Side chains at the interface of a nanobody and a Pyrobaculum HEPN protein

A glycine marks the spot where one helix of the target gives way to a loop, and with no side chain to shield it, its backbone lies open to a partner. The target was a HEPN domain-containing protein from Pyrobaculum, possibly a single domain of it, and the binder was a nanobody. All structures and binding changes described here are a computer model's predictions, and none was observed in an experiment.

Target sequence: MTLFYDFLWEAVRRPRIIIEYANQIGINLPPPPEDFYMRLEYVAKAAKLILEIERDDSVFWRSRCIDAKRFYIEASQDLREMGIVLEDFNLC

Starting nanobody: QVQLVESGGGVVQPGRSLRLSCAASGSISSFNAIGWYRQAPGKQRELVASIINAGDRTNYADSVKGRFTISRDNSKNTMYLQMNSLKPEDTAVYYCYAYRLILSGGYLDDYELYWGQGTQVTVSS

Structure prediction before any mutation:
Amino acid sequence: MTLFYDFLWEAVRRPRIIIEYANQIGINLPPPPEDFYMRLEYVAKAAKLILEIERDDSVFWRSRCIDAKRFYIEASQDLREMGIVLEDFNLC
Amino acid sequence: QVQLVESGGGVVQPGRSLRLSCAASGSISSFNAIGWYRQAPGKQRELVASIINAGDRTNYADSVKGRFTISRDNSKNTMYLQMNSLKPEDTAVYYCYAYRLILSGGYLDDYELYWGQGTQVTVSS
Repeated sequence: MTLFYDFLWEAVRRPRIIIEYANQIGINLPPPPEDFYMRLEYVAKAAKLILEIERDDSVFWRSRCIDAKRFYIEASQDLREMGIVLEDFNLC
Repeated sequence: QVQLVESGGGVVQPGRSLRLSCAASGSISSFNAIGWYRQAPGKQRELVASIINAGDRTNYADSVKGRFTISRDNSKNTMYLQMNSLKPEDTAVYYCYAYRLILSGGYLDDYELYWGQGTQVTVSS
């Protein structure tokens, strides 16, 4: 039982895991950036796309959406210090 | 702004075939990928088939390999799902989808994701 929140933070460190996951669901993500803050932005945007594609409003989807929203809010705070502004996360 | 409209769903007996179509209001060659998802009652939405425009590669769910074929006609801005040897387990609402990635300096900046409204496929004896 792996929290999607932990998966997203690991994907910032190891982007291959989110790229491979995205491929399994029909998403071909571009190569990840090398810079940490650019990776943070990359994973945040990839997570949102993944959830939109997988959307079925099931309990399982909602649980992952809540986890991704938590990650996204934390990422947005870090990115804001670097002058990067993410769109609001309003999938859930 | 692109609209996707599915057609070709219906009720068929096991072992029969259906062909789904998805007509786009804009060029389908401009998307990074196009494809089909399905959702059966009480189940999670699942990928059925996709075409990745780079290299024109196709992907299929294991449950449909050898039975379903995805294709496209860029001149008609339409993609197709040929469904042969249909089984009751294939009963679902089928959705076409398409996405375009917006890149900045080679990395993901944003995306556009479009869905059709869905077409019901029912395989029942």

Residues are numbered sequentially along each chain, without an antibody numbering scheme. At the start, the nanobody's framework met the target around Ile25 and Ile53, while its CDR3 reached across the loop containing Gly26 and along the helix running from Met38 to Ile53. In each round a script made one change to the nanobody, and the variant was compared with the incumbent, the best design up to that point.

The first round made D109K in CDR3, where Asp109 had a salt bridge and a backbone hydrogen bond to the target's Lys45. The variant outperformed the starting design in silico and became the incumbent. Lys109 packed against the target's Glu41 and formed a salt bridge with it, although framework Arg45 lost a hydrogen bond to the target's Asp56. This helix offers opposite charges one turn apart, and the long lysine probably profited from combining charge pairing with packing.

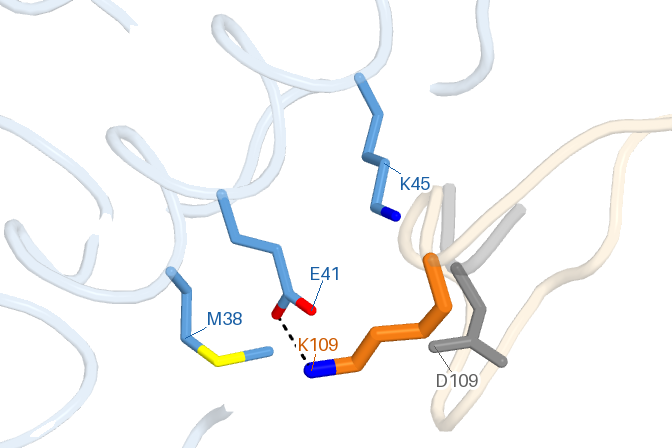
D109K is shown with the old side chain in gray, the new one in orange and the target's Met38, Glu41 and Lys45 in blue. The close-ups each come from a single predicted structure, whose polar contacts are dashed; a bond that most other predictions lack is treated as absent in the text.

Round two tried Y99V. Tyr99 of CDR3 had rested on the target's Ile27 and hydrogen-bonded to the backbone of Asn28. The variant scored far above the incumbent and replaced it. Val99 packed on the target's Leu49, and new hydrogen bonds ran from the nanobody's Arg45 and Asn59 to the target backbone at Ile53 and Asn23, respectively. Gains so far from the change suggest that the smaller side chain let the whole nanobody settle more favorably.

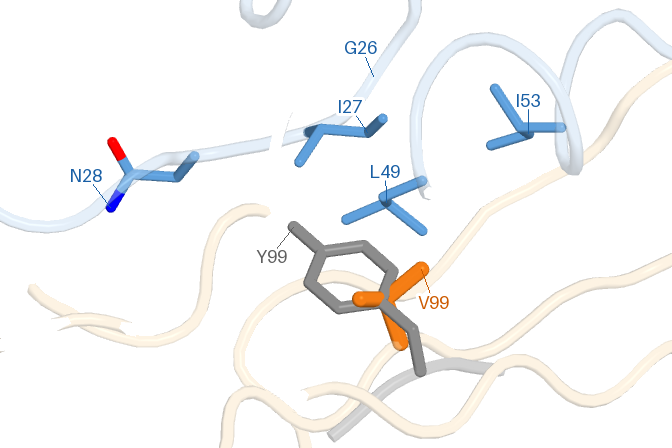
Y99V is shown with the target's Gly26, Ile27, Asn28, Leu49 and Ile53.

Next came R57A in CDR2, at an arginine with no lasting contact to the target. This design outperformed the incumbent in silico, and the change was kept. Ala57 made no steady contact either, but the nanobody's Leu101 now packed on the target's Leu29 and Pro30. The effect was presumably indirect, since the contacts at position 57 do not explain it.

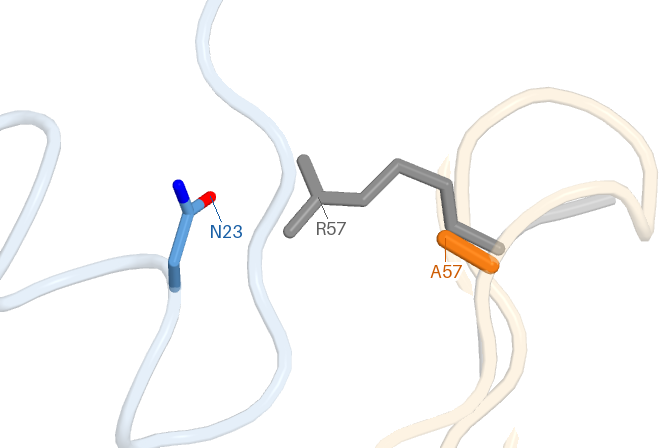
R57A is shown with the target's Asn23.

Round four introduced Y111K. Tyr111 of CDR3 lay against the target's Lys48, Leu49 and Glu52 and hydrogen-bonded to the glutamate. The variant scored far below the incumbent and was dropped. The model could not place it on the target with confidence, so there were no reliable new contacts to read. A lysine might in principle pair with Glu52, but it probably could not stand in for a flat ring.

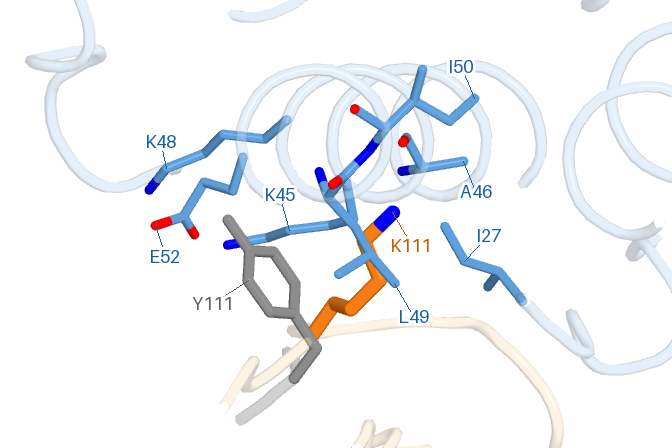
Y111K, with the variant laid onto the earlier design's pose, is shown near the target's Lys45, Lys48, Leu49 and Glu52.

In round five, N53A removed a CDR2 asparagine that hydrogen-bonded to the target's Asn28. The variant scored level with the incumbent, which stayed in place. Ala53 had no consistent contact, so the bond had apparently been worth little, as is common when water can satisfy the same polar groups.

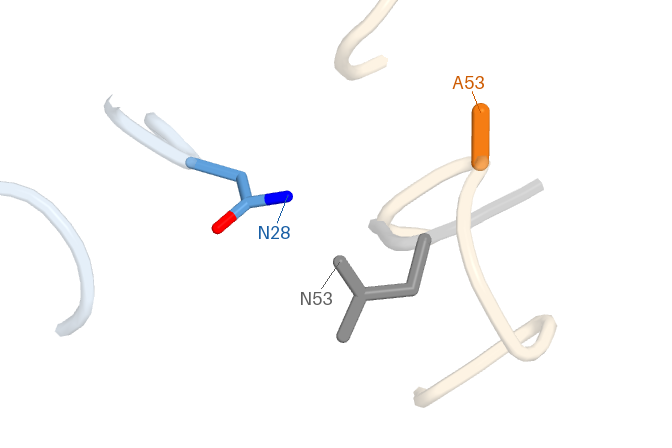
N53A is shown with the target's Asn28.

Round six made V99Y, putting tyrosine back where Val99 packed on the target's Leu49. It underperformed in silico by a wide margin, and valine stayed. Tyr99 recovered its contacts with the target's Ile27 and Asn28 backbone, but the nanobody's Tyr97 stopped packing on Gly26 and its Leu101 left Leu29. As in round two, the large ring seemed to make its own contacts at the expense of the surrounding fit.

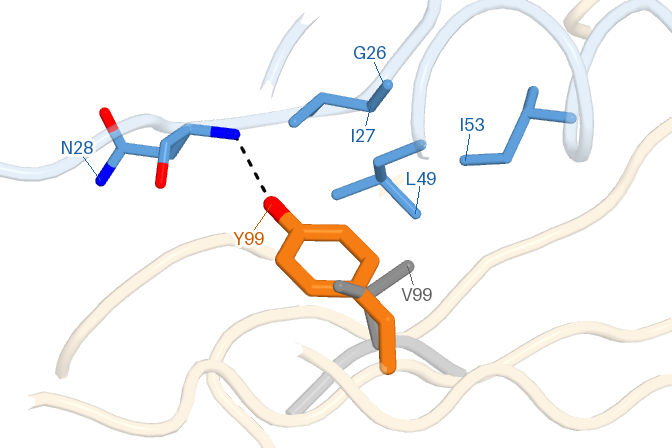
V99Y is shown with the target's Gly26, Ile27, Asn28, Leu49 and Ile53.

The seventh change was Y107T, at a CDR3 tyrosine that packed on the target's Pro33. The variant scored above the incumbent and took its place. Thr107 kept that contact, added packing on the target's Met38 and hydrogen-bonded to its backbone, while the neighboring Leu108 gained a contact with the target's Ala46. A short polar side chain probably let this part of CDR3 draw closer to the helix.

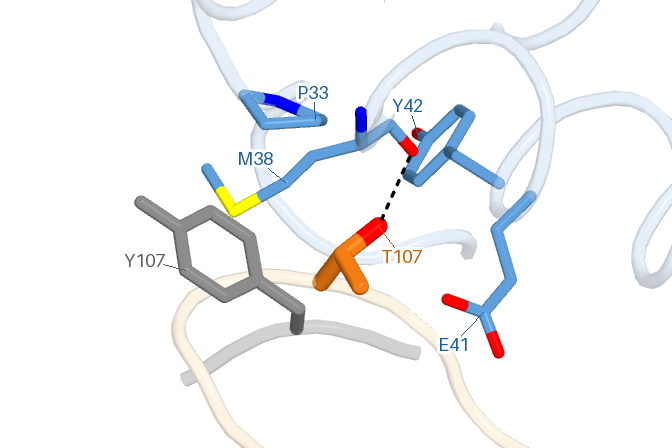
Y107T is shown with the target's Pro33, Met38, Glu41 and Tyr42.

Round eight tried Y111P, at the tyrosine that covered the target's Lys48, Leu49 and Glu52. The result fell far below the incumbent and was discarded. Pro111 packed on the target's Lys45 and Leu49 but made no bond to Glu52. The nanobody's Asp110 gained a salt bridge to Lys45, while Thr107 lost Met38 and Leu108 shifted from Ala46 toward Pro30. Proline restricts the backbone and has no polar tip, so it likely both reshaped the loop and left Glu52 without its partner.

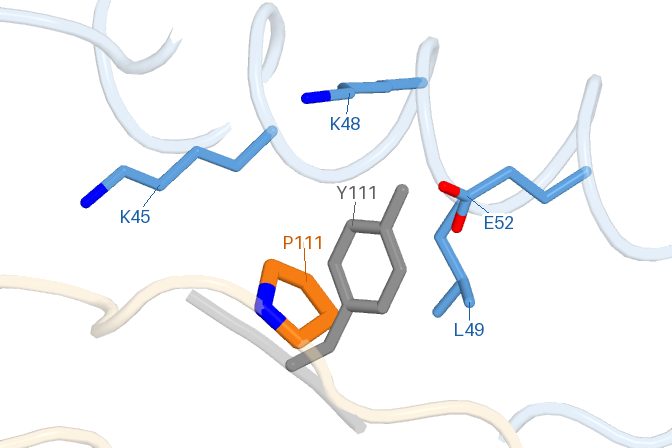
Y111P is shown with the target's Lys45, Lys48, Leu49 and Glu52.

Round nine put Y111I in place of the same ring and its hydrogen bond to the target's Glu52. This variant also underperformed badly in silico and was set aside. No trustworthy binding arrangement emerged. Isoleucine is branched and cannot form side-chain hydrogen bonds, which suggests that hydrophobic bulk alone was not enough here.

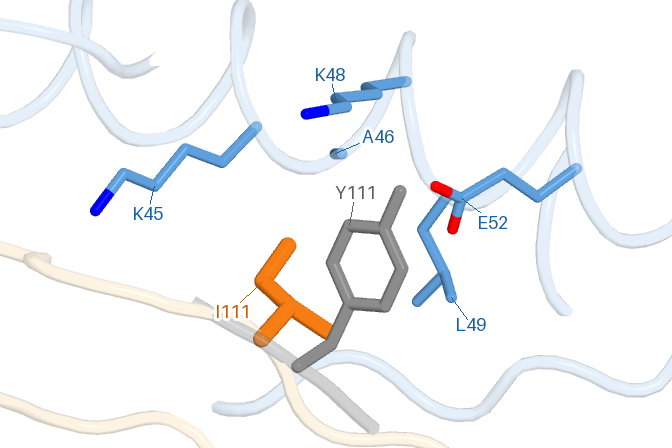
Y111I is shown with the target's Lys45, Ala46, Lys48, Leu49 and Glu52.

In round ten the change was L108R. Leu108 of CDR3 nestled among the target's Tyr42, Lys45 and Ala46. The variant scored far below the incumbent, so leucine was retained. Arg108 ended up against the target's Val85, away from that patch. Despite a new salt bridge from the nanobody's Asp110 to Lys48, its Tyr97, Leu101 and Thr107 all lost contacts. A charged group is costly to bury, and the binder appears to have shifted to avoid doing so.

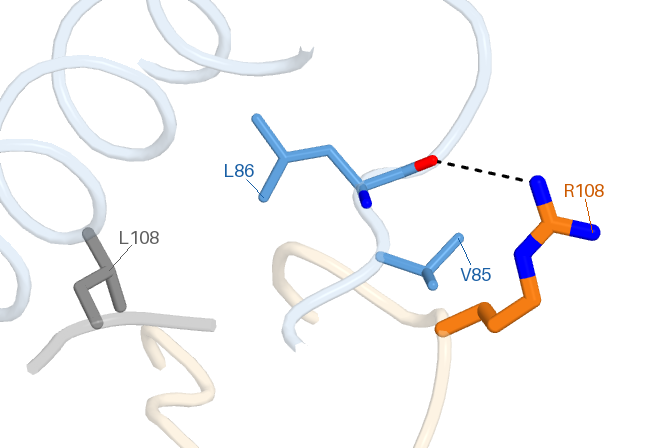
L108R, with the old binder laid onto the new pose, is shown with the target's Val85 and Leu86.

Round eleven made Y111H, again at the tyrosine spanning the target's Lys48, Leu49 and Glu52. It scored about even with the incumbent and was not adopted. His111 reproduced the packing on all three and the hydrogen bond to Glu52, though the nanobody's Leu108 lost touch with Tyr42. Histidine shares with tyrosine a flat ring and a hydrogen-bond donor, and that combination was probably what the position required.

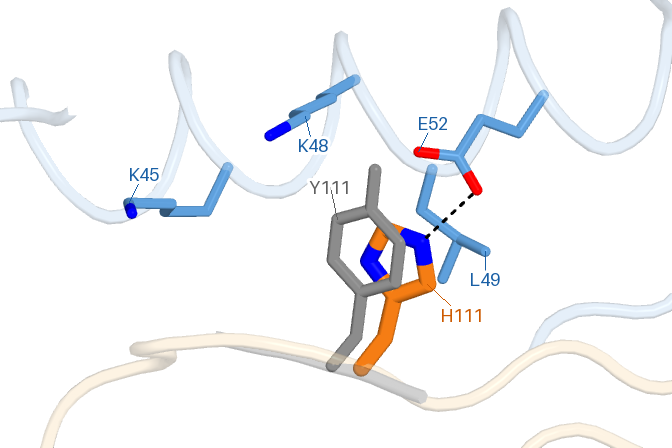
Y111H is shown with the target's Lys45, Lys48, Leu49 and Glu52.

Round twelve tested L113R, where the CDR3 leucine packed on the target's Leu49, Glu52 and Ile53. The variant underperformed the incumbent severely in silico and was rejected. Its position on the target was left uncertain. Glu52 might seem an inviting partner for arginine, but the other two neighbors are hydrophobic and were likely a poor setting for a charge.

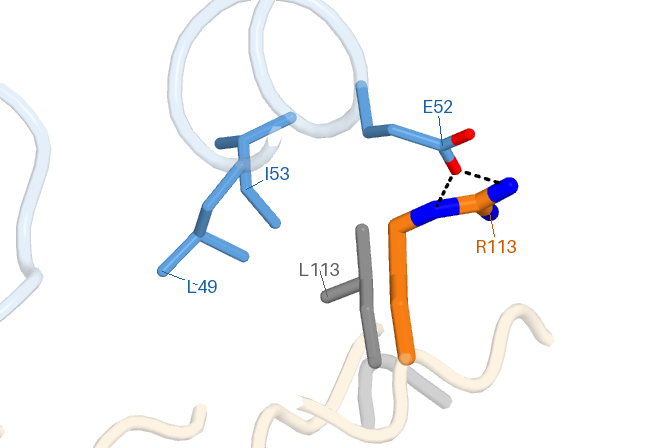
L113R is shown with the target's Leu49, Glu52 and Ile53.

Round thirteen brought L108F to the leucine seated on the target's Tyr42, Lys45 and Ala46. The design scored below the incumbent and was not kept. Phe108 held those contacts and also reached the target's Leu29 and Pro30, but the nanobody's Thr107 lost its hydrogen bond to the Met38 backbone. The ring was suitably nonpolar, yet its bulk may have displaced its neighbor. A residue can touch more of the target while the design as a whole loses ground.

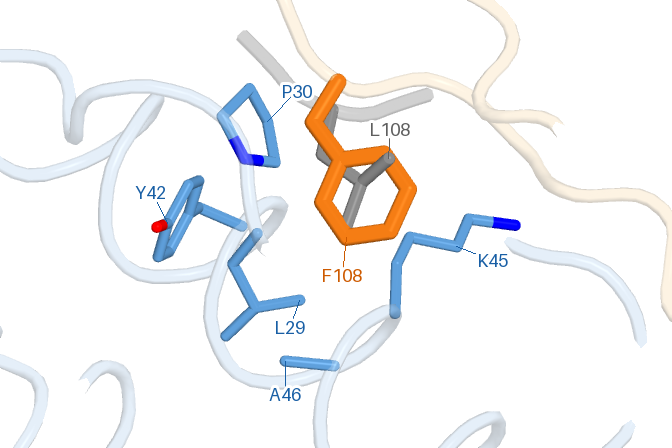
L108F is shown with the target's Leu29, Pro30, Tyr42, Lys45 and Ala46.

In round fourteen, L101N replaced the CDR3 leucine lying on the target's Leu29 and Pro30. It underperformed in silico, leaving the incumbent unchanged. Asn101 hydrogen-bonded to the backbone of the target's Asn28, and the nanobody's Asn32 gained a bond to that residue too, while framework Gln44 lost one to the target's Asp56. The new polar contacts apparently did not repay the loss of hydrophobic cover on the loop.

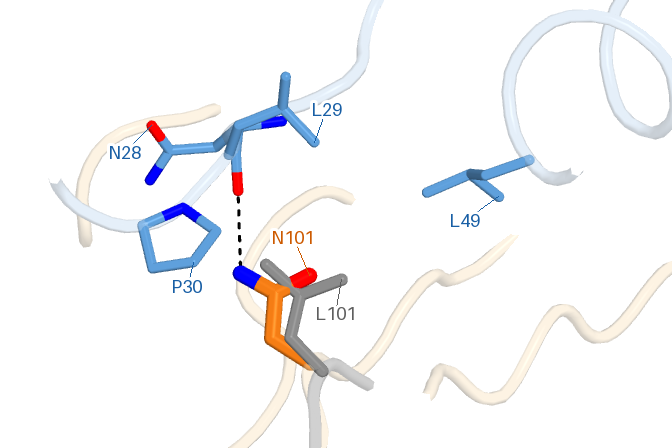
L101N is shown with the target's Asn28, Leu29, Pro30 and Leu49.

Round fifteen made G106W at a CDR3 glycine that only grazed the target's Pro33 and Met38. The variant scored below the incumbent and was abandoned. For all its size, Trp106 merely brushed the target's Pro31. The contacts say little about why, though the loop may have depended on glycine's flexibility.

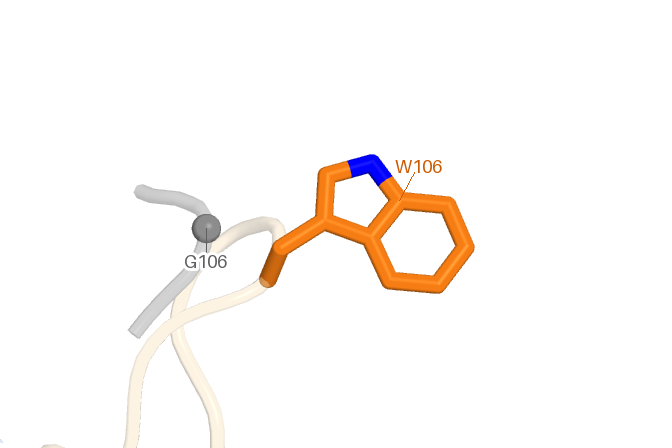
G106W is shown alone, with no target residue close enough to be drawn.

The change in round sixteen was L108P, removing the leucine from the target's Tyr42, Lys45 and Ala46. Scoring far below the incumbent, it went no further. Pro108 packed on the target's Pro30 and Tyr42 instead. The nanobody's Thr107 picked up Glu41 and Tyr42 but lost its bond to Met38, as it had with arginine and phenylalanine at 108, and Leu101 left Leu29. Leucine thus seemed to have the size and shape needed to fill the patch while keeping Thr107 in position.

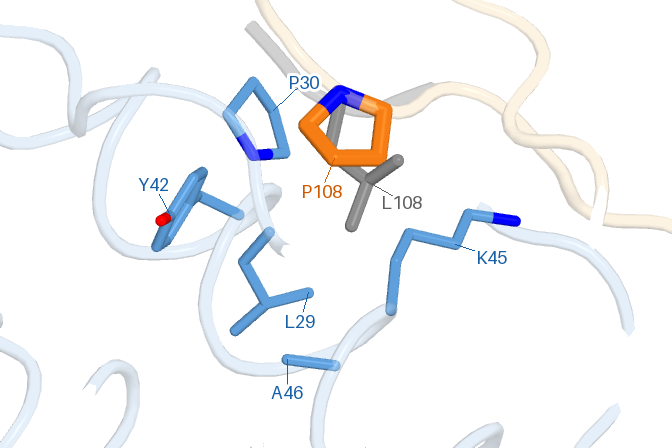
L108P is shown with the target's Leu29, Pro30, Tyr42, Lys45 and Ala46.

Round seventeen tried Y111E, at the tyrosine that packed on the target's Lys48, Leu49 and Glu52. In silico it underperformed greatly, and tyrosine remained. The model found no convincing placement for the variant. Glutamate would bring a like charge near Glu52, but since lysine and isoleucine had fared as poorly, the missing polar ring was the likelier common cause.

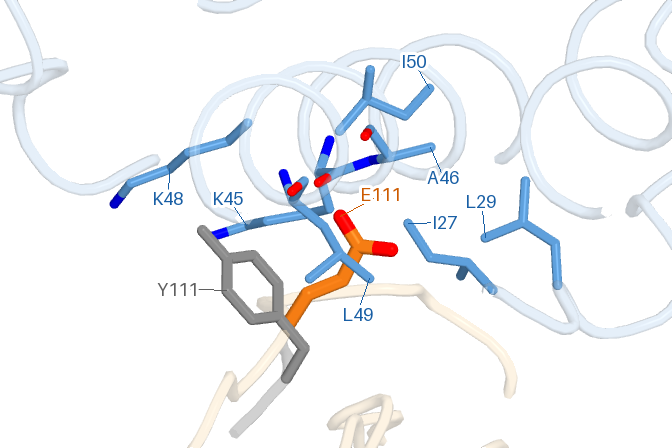
Y111E, with the variant laid onto the earlier design's pose, is shown near the target's Lys45, Lys48 and Leu49.

Round eighteen moved to CDR1 with A33H. Ala33 had made only glancing contact with the target's Gly26, Ile27 and Asn28. The variant scored below the incumbent and was passed over. His33 packed on Ile27 and Asn28 and hydrogen-bonded to the latter's backbone, but the nanobody's Asn59 lost its bond to Asn23, and Tyr97 stopped packing on Gly26 and Ile53. Much like tyrosine at 99, a ring beside this loop probably held other residues away from the target.

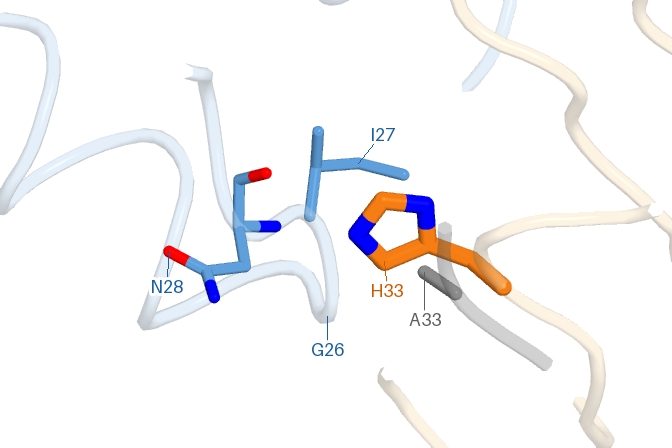
A33H is shown with the target's Gly26, Ile27 and Asn28.

Round nineteen made Y97F. Tyr97 of CDR3 hydrogen-bonded to the backbone of the target's Gly26 and packed on Gly26 and Ile53. The variant scored on a par with the incumbent, which was retained. Phe97 only skimmed the target's Gly26 and Ile27, and the nanobody's Val99 gained Ile27 while its Leu101 lost Leu29 and Pro30. The hydroxyl appeared dispensable, though the contacts do not make clear why these losses cost so little.

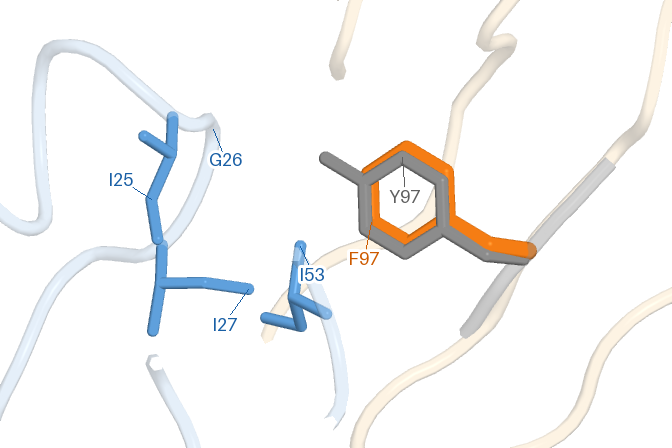
Y97F is shown with the target's Ile25, Gly26, Ile27 and Ile53.

The best design overall was the incumbent from round seven, carrying R57A/Y99V/Y107T/D109K. It scored far above the starting nanobody, and its interface was predicted with confidence.

Final nanobody: QVQLVESGGGVVQPGRSLRLSCAASGSISSFNAIGWYRQAPGKQRELVASIINAGDATNYADSVKGRFTISRDNSKNTMYLQMNSLKPEDTAVYYCYAVRLILSGGTLKDYELYWGQGTQVTVSS

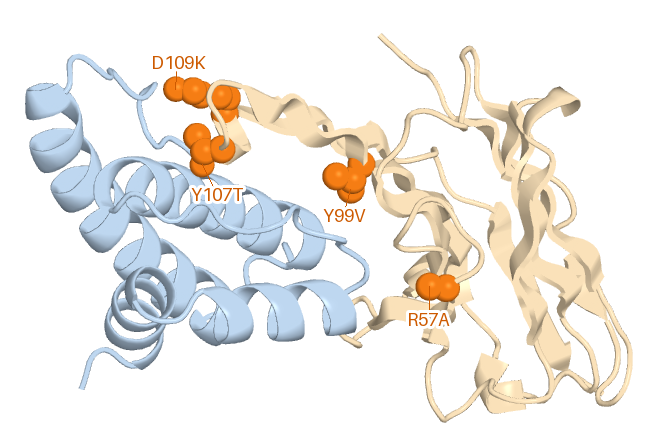
The whole final complex is shown with the target in pale blue, the binder in pale orange and the side chains that differ from the start as orange spheres.

The predictions favored a binder whose CDR3 lay closely along the target helix from Met38 to Ile53. They favored leucine at binder position 108 against Tyr42, Lys45 and Ala46, leucine at 113 against Leu49 and Ile53, and a hydrogen-bonding aromatic ring at 111, tyrosine or histidine, lying over Lys48 and Leu49 and bonding to Glu52. Threonine at 107 suited the Met38 backbone, and lysine at 109 suited Glu41. Around the target's loop, the preference was for compact residues, valine at 99 and alanine at 33, with leucine at 101 covering Leu29 and Pro30. Alanine was also preferred to arginine at 57, for no evident contact reason.

The predictions argued against arginine at 108 or 113, proline at 108 or 111, and lysine, glutamate or isoleucine in place of the ring at 111. They also disfavored bulky rings at 33, 99, 106 and 108. Hydrogen bonds from binder positions 53 and 97 to the target's loop could be given up at little predicted cost, and what the model seemed to reward most was a side chain that fitted its own patch without displacing its neighbors.